# Designing a minibinder for a DUF1259 domain-containing protein

The target is a DUF1259 domain-containing protein.

Target sequence: MPKKASLCKQFSRIIRGQSGFAGGKCVATINRNQIKATILGKRFRVTSSFSFESLNQKTGKALCLGRAAFLQKEVNPFISAIRKQGIRVSSIRNEWLFDRPRLIYVNMEAVDKPLAFARKVRRALDAIPS

Starting binder sequence: DLAELRAAYEEIDDAFLRSSNREFRKMDFDDPDDRRLHRAIEAGHRVLDRIFEALDDLEEAEEAAEGDGQ

Modelled complex:
Amino acid sequence: MPKKASLCKQFSRIIRGQSGFAGGKCVATINRNQIKATILGKRFRVTSSFSFESLNQKTGKALCLGRAAFLQKEVNPFISAIRKQGIRVSSIRNEWLFDRPRLIYVNMEAVDKPLAFARKVRRALDAIPS
Amino acid sequence: DLAELRAAYEEIDDAFLRSSNREFRKMDFDDPDDRRLHRAIEAGHRVLDRIFEALDDLEEAEEAAEGDGQ
């Protein structure tokens, strides 16, 4: 297995998402099947994604990004944990006009070692009240 | 057996992350004891990352020796 593909598998395992690696970009996707969501009355699969790309072989650092969907009460605990670990939050928004339940999307960015970013993301996801 | 060692590594890495996440939530970085614990936890993750890298290298070398690759 090529080293970047192996790294992507480990990144995704830490995040507990399905891995996809193509064109030098790794994406770990989390499906939140427990949220029974609709948009305009149609079933909608709630997903979040976290990625790395542009890996610098000398430093081991990459551009790390996230676009994640949350219930309203989950947003502040997640953002607090992300910020405590130095990850920048770039946007917080409603994404869909007619979602049920209401979903809030958070985008985030960092330059970091992929496995360190994955651990920080997992820590923030684990901070959300069950 | 590299496969067994990989499985053991993953189990240890998962357990360490779960435990360190519980401690991270409690940490006050104004407390020097908590800063010391945080540094120790990060050192542990760095060791686990080195183990991951070594396993990856050894598995790649084993695949090359066994396969039809050049």

Nothing here is measured in a lab: the structures and the effect of every change are computer predictions.

## The binder's second helix and connecting loop

Trial 1. The starting design is the baseline for comparison. Its D49, on the second helix, forms a salt bridge with target R119. What does D49V do?

Prediction: Computed binding goes down sharply, and the variant has no reliable placement on the target. Valine cannot pair with arginine's positive charge and favors helices only weakly, either of which may contribute. The change is dropped.

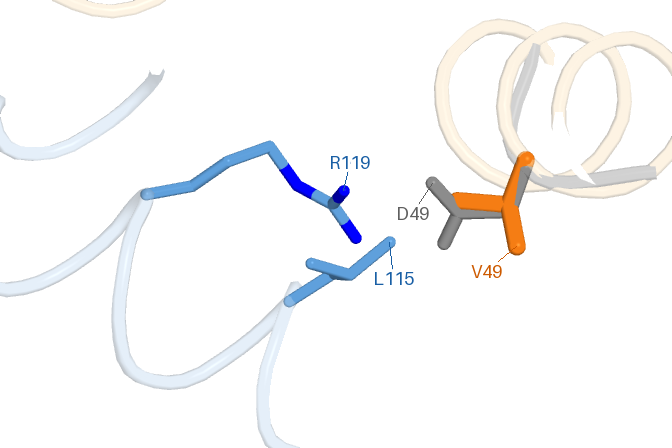
D49V overlaid on the baseline pose, with the old side chain in gray, the new one in orange, and target L115 and R119 in blue. Each close-up shows one of several predicted models, with close polar atoms joined by dashes; the discussion ignores those that don't recur across predictions.

Trial 2. Binder M27, in the loop, makes a backbone hydrogen bond to target K84, while binder E42, on the second helix, forms a salt bridge with target R123. How does M27F/E42D compare?

Prediction: It ranks far lower, with no dependable binding geometry. Aspartate keeps the charge but may be too short to reach R123, although the loop change could also be responsible.

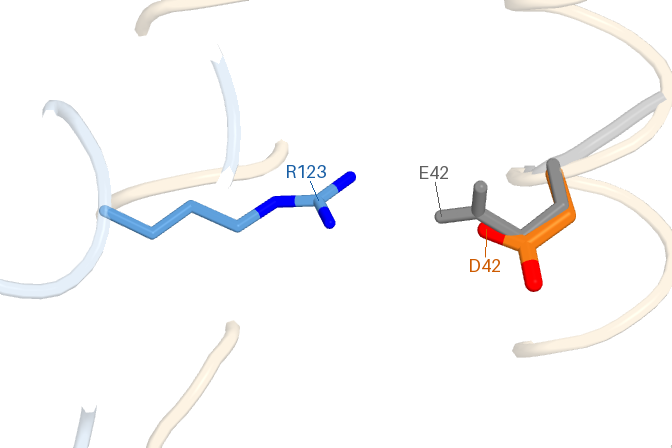
E42D beside target R123, overlaid on the baseline pose.

Trial 3. Binder H45, on the second helix, rests against target R119 and hydrogen-bonds to target R123. What happens when it changes along with the same loop residue, in M27F/H45F?

Prediction: The pair is expected to hurt, and its contacts are uncertain. M27F now appears in two poorer variants, which makes it a suspect without isolating its effect. The baseline stays.

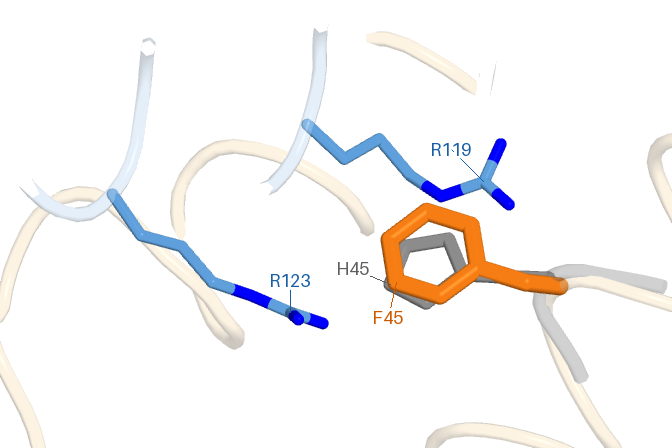
H45F near target R119 and R123, overlaid on the baseline pose.

## Along the binder's first helix

Trial 4. Binder D14 only grazes target R13. What follows from D14P?

Prediction: Predicted binding is much weaker, and no clear complex emerges. With so little direct contact to lose, the likely cause is structural: proline lacks the backbone hydrogen that a helix needs and may distort this whole binding face.

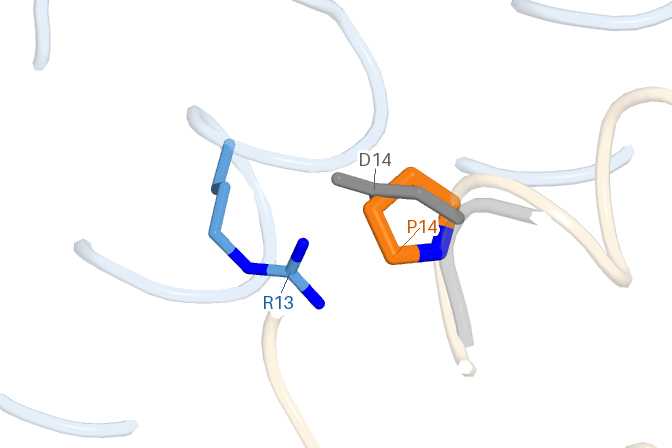
D14P beside target R13, overlaid on the baseline pose.

Trial 5. Binder D13 hydrogen-bonds to target Q10 and forms a salt bridge with target R13, while binder S20 hardly reaches target R123. How does D13Q/S20Q fare?

Prediction: It ranks lower and cannot be placed with confidence. Glutamine can hydrogen-bond but carries no charge, so losing the salt bridge is a plausible cost. The longer side chain at position 20 may add to it.

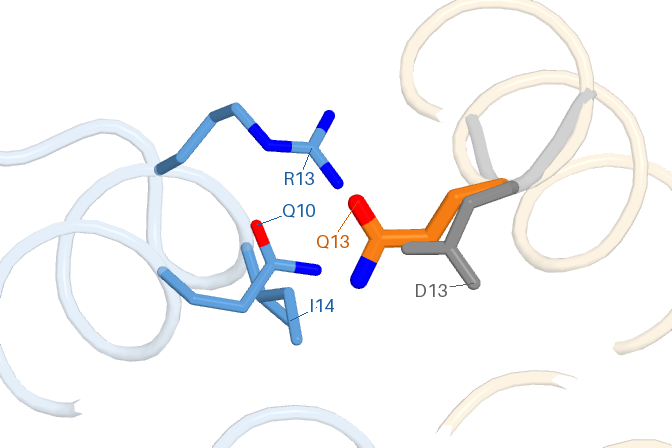
D13Q among target Q10, R13 and I14, overlaid on the baseline pose.

Trial 6. Binder L17 lies against target R119 and R122, a helical turn from binder S20 and its marginal contact with target R123. What is the effect of L17H/S20N?

Prediction: The pair is predicted to diminish binding greatly, leaving the binder's position unresolved. Leucine probably covers the nonpolar stems of the arginines, a job less suited to a polar, rigid histidine ring. The share due to S20N is unknown.

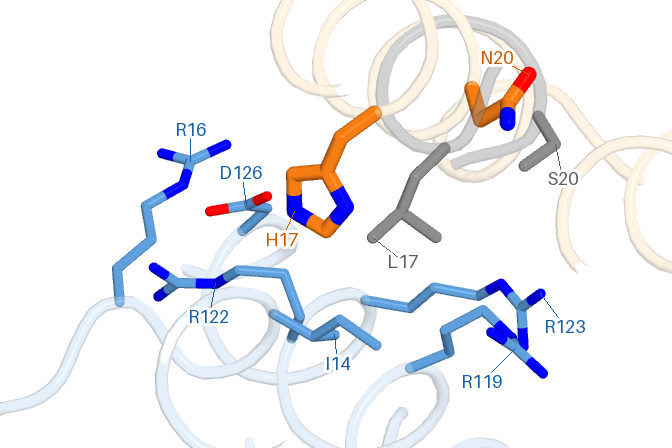
L17H/S20N with nearby target residues, including R119, R122, R123 and D126.

Trial 7. Binder F24 nestles against target K84, Q85 and R123 and makes a backbone hydrogen bond to K84. Binder S20 just brushes the same arginine. Where does S20W/F24Q rank?

Prediction: It ranks far lower, without a trustworthy pose. Glutamine gives up a broad aromatic surface, and tryptophan may not fit in serine's place. Either could explain the drop.

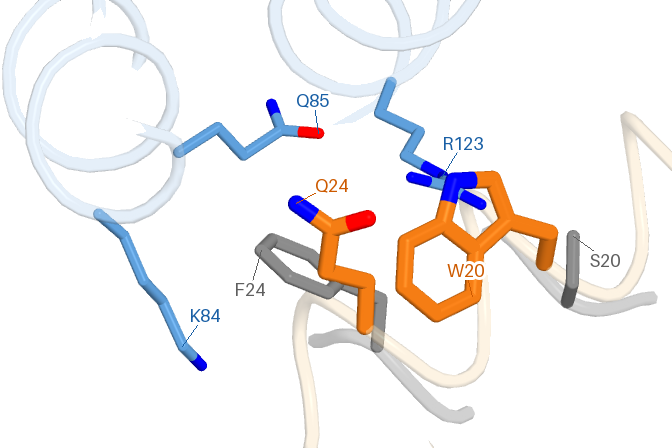
S20W/F24Q near target K84, Q85 and R123, overlaid on the baseline pose.

Trial 8. Binder E10 leans on target R13. What does E10L do?

Prediction: Computed binding is about the same, so the change is not kept. L10 still lies against R13 and adds a backbone hydrogen bond to it. Elsewhere, binder F52 gains contact with target S6, and binder F24 loses its backbone bond to target K84. Position 10 apparently does not need a negative charge.

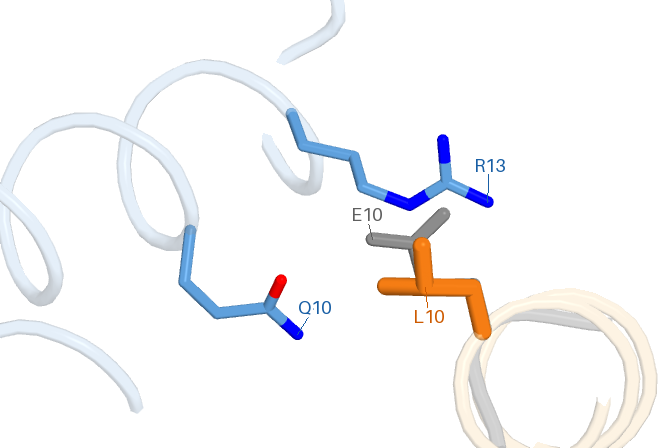
E10L beside target Q10 and R13.

Trial 9. Binder N21 hydrogen-bonds to target R123 and D126 and also packs against that arginine. How does N21Y compare?

Prediction: The change is expected to hurt badly, and no convincing arrangement of the two chains remains. Tyrosine is probably too large for a place where a short polar side chain already reaches the target. The starting design is still the baseline.

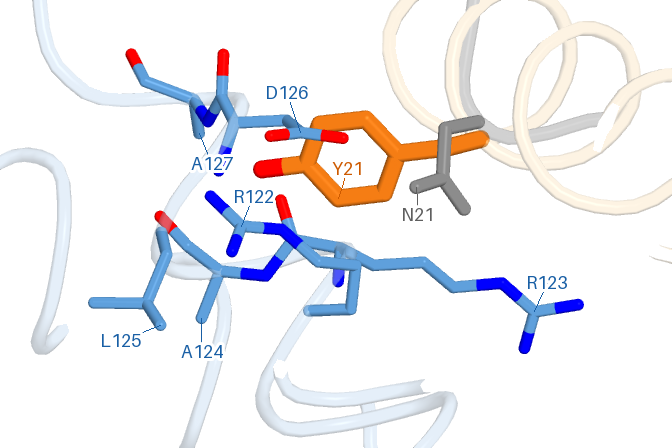
N21Y against target residues R122 through A127, overlaid on the baseline pose.

## The edges and center of the interface

Trial 10. Binder R25, late in the first helix, hydrogen-bonds to the backbone of target D126 and touches target A127. Binder E63, far along the second helix, bonds to the backbone of target M1. What comes of R25E/E63Y?

Prediction: Predicted binding is weaker, and the new contacts cannot be read reliably. Reversing the charge at position 25 removes a hydrogen-bond donor and may repel D126, but a cost from E63Y is also possible.

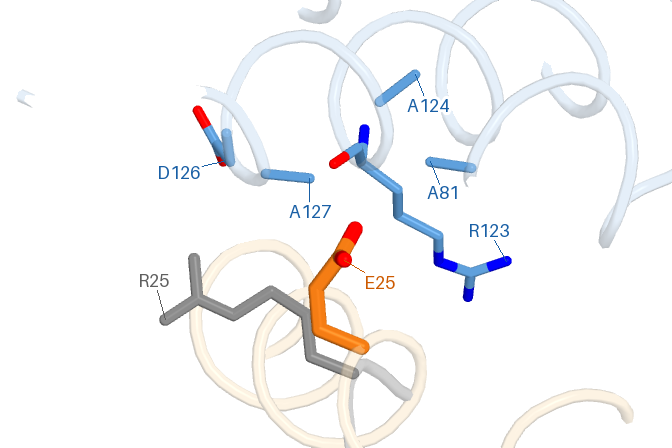
R25E near target R123, D126 and A127, overlaid on the baseline pose.

Trial 11. Binder D13 bonds with target Q10 and R13, whereas binder R22, on the same helix, has no consistent partner on the target. How does D13Y/R22A fare?

Prediction: It ranks lower, with an uncertain pose. As in trial 5, removing the acid opposite R13 is a likely cause, though a second change again prevents a firm assignment.

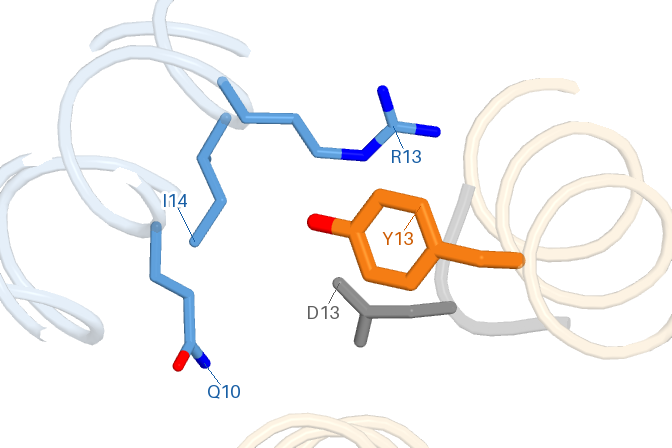
D13Y among target Q10, R13 and I14.

Trial 12. Binder L17 sits against target R119 and R122. What happens with its isomer, in L17I?

Prediction: Computed binding goes down steeply, and the binder finds no settled position. Size and hydrophobicity are nearly unchanged, which points to shape. Isoleucine branches right next to the backbone and may be unable to lie along the arginines as leucine does.

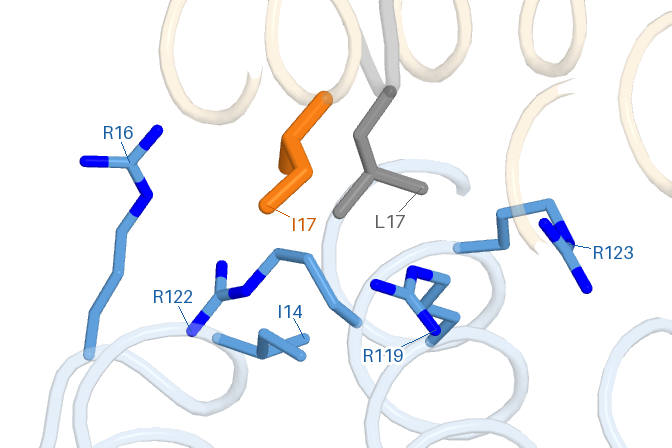
L17I with nearby target residues, including R119, R122 and R123.

Trial 13. On the binder's second helix, D49 pairs with target R119, and F52 covers target L7, Q10 and L115. What is the effect of D49S/F52I?

Prediction: The pair is predicted to diminish binding and gives no reliable complex. Serine cannot keep the salt bridge, echoing trial 1, and isoleucine probably covers the target leucines less fully. The two effects cannot be separated, and the baseline stays.

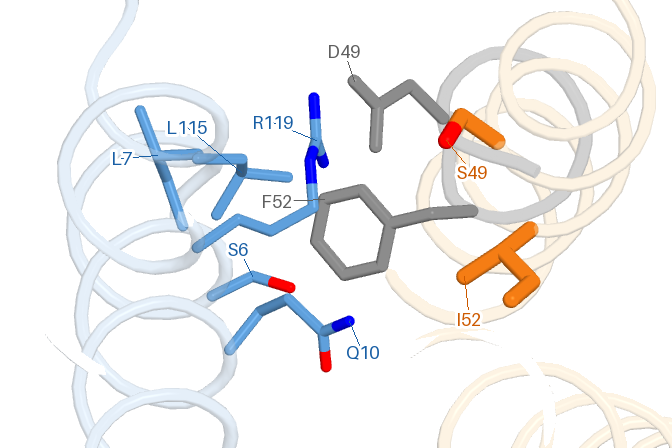
D49S/F52I near target L7, Q10, L115 and R119, overlaid on the baseline pose.

## Around the target's arginines

Trial 14. Binder E10 touches target R13, and binder H45 rests on target R119 while hydrogen-bonding to target R123. Where does E10F/H45F rank?

Prediction: It ranks about level with the baseline and is not carried forward. F10 packs against target Q10 and R13, while F45 keeps the contact with R119 but gives up the bond to R123. Binder F52 gains contact with target S6, and binder F24 and M27 lose their backbone bonds to target K84. Histidine's hydrogen bond seems dispensable here, although gains and losses could be cancelling.

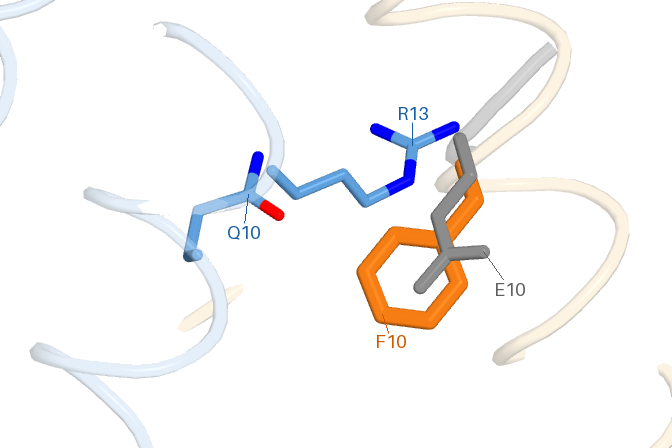
E10F beside target Q10 and R13.

Trial 15. Binder L17 contacts target R119 and R122. What does L17M do?

Prediction: The change is predicted to boost binding, and this variant becomes the baseline. M17 keeps both arginine contacts. Binder D13 adds a salt bridge to target R119, binder D49 now touches target L115, and binder N21 loses its hydrogen bond to target R123. Methionine's flexible, unbranched chain may follow the arginine stems better than leucine, isoleucine or histidine, letting its neighbors settle against the target.

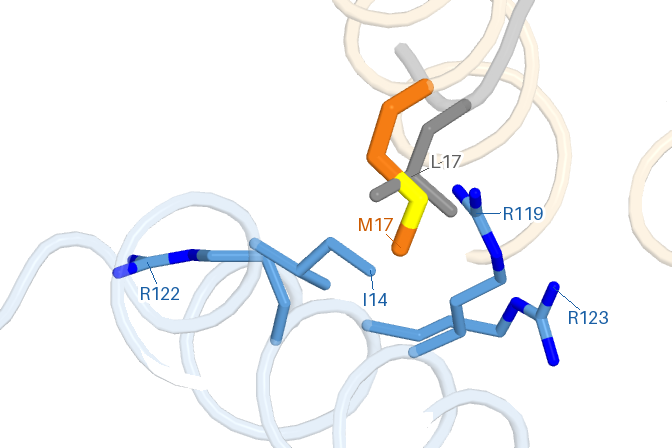
L17M among target I14, R119, R122 and R123.

Trial 16. In the baseline carrying L17M, binder N21 touches target R123 and D126 and hydrogen-bonds to the latter. Binder H45 hydrogen-bonds to target R119 and R123 and rests on R119. How does N21S/H45F compare?

Prediction: Predicted binding is much stronger, and both changes join the baseline. S21 keeps the contact and hydrogen bond with D126, F45 lies against R119, and binder S20 gains a hydrogen bond to R123. The smaller serine may leave R123 room to reach S20, while phenylalanine offers R119 a broad, flat surface. Neither change is tested alone, so the gain belongs to the pair.

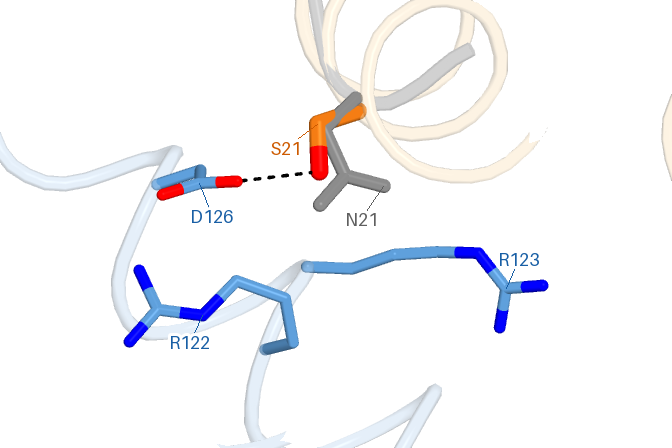
N21S beside target R122, R123 and D126.

Trial 17. Binder D13 now forms salt bridges with target R13 and R119 and hydrogen-bonds to target Q10. Binder I41, on the second helix, only skims target R123. What follows from D13W/I41V?

Prediction: The variant ranks far lower, has no credible placement, and is dropped. Bulky, neutral tryptophan cannot keep the salt bridges, making it a likelier cause than the small trim at position 41, though this trial does not separate them.

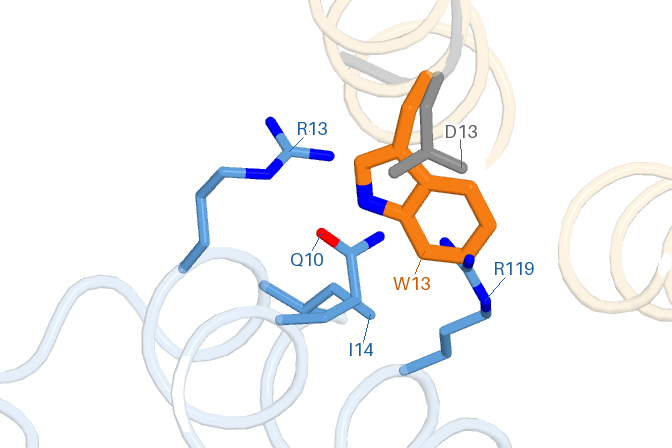
D13W among target Q10, R13, I14 and R119, overlaid on the baseline pose.

## The whole interface

The best design carries L17M/N21S/H45F. It ranks far higher than the starting design, and its interface is predicted with confidence.

Final binder sequence: DLAELRAAYEEIDDAFMRSSSREFRKMDFDDPDDRRLHRAIEAGFRVLDRIFEALDDLEEAEEAAEGDGQ

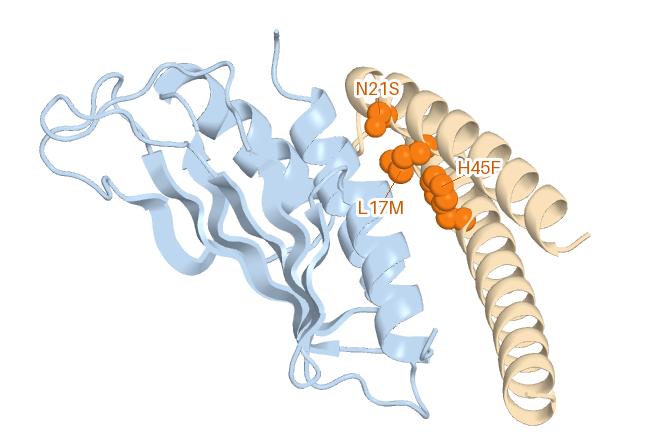
The final complex, with the target in pale blue, the binder in pale orange, and the side chains changed by L17M/N21S/H45F as orange spheres.

The predictions favor a binder that meets this target's arginines with both charge and nonpolar surface. Acids appear to matter at binder position 13, facing target R13 and R119, and at position 49, facing R119. Every variant that removes either ranks lower, though only position 49 is tested alone. Binder position 17 favors a flexible hydrophobic chain against target R119, R122 and R123, with methionine the best of those tried. Small polar side chains at binder positions 20 and 21 bond to target R123 and D126, and do well in combination with phenylalanine at position 45.

Around this center, the modelled interface keeps aromatic rings at binder position 24, against target A81, K84, Q85 and R123, and at position 52, against target L7 and Q10. It also keeps binder R25 on the backbone of target D126. The evidence for these positions comes from paired changes and is less certain. Binder position 10 appears permissive, accepting glutamate, leucine or phenylalanine.

The predictions argue against proline within the binder's first helix, branching next to the backbone at position 17, a bulky ring at position 21, and loss of the acids at 13 and 49. More tentatively, they also disfavor enlarging binder S20, shortening binder E42, or placing phenylalanine at loop position 27.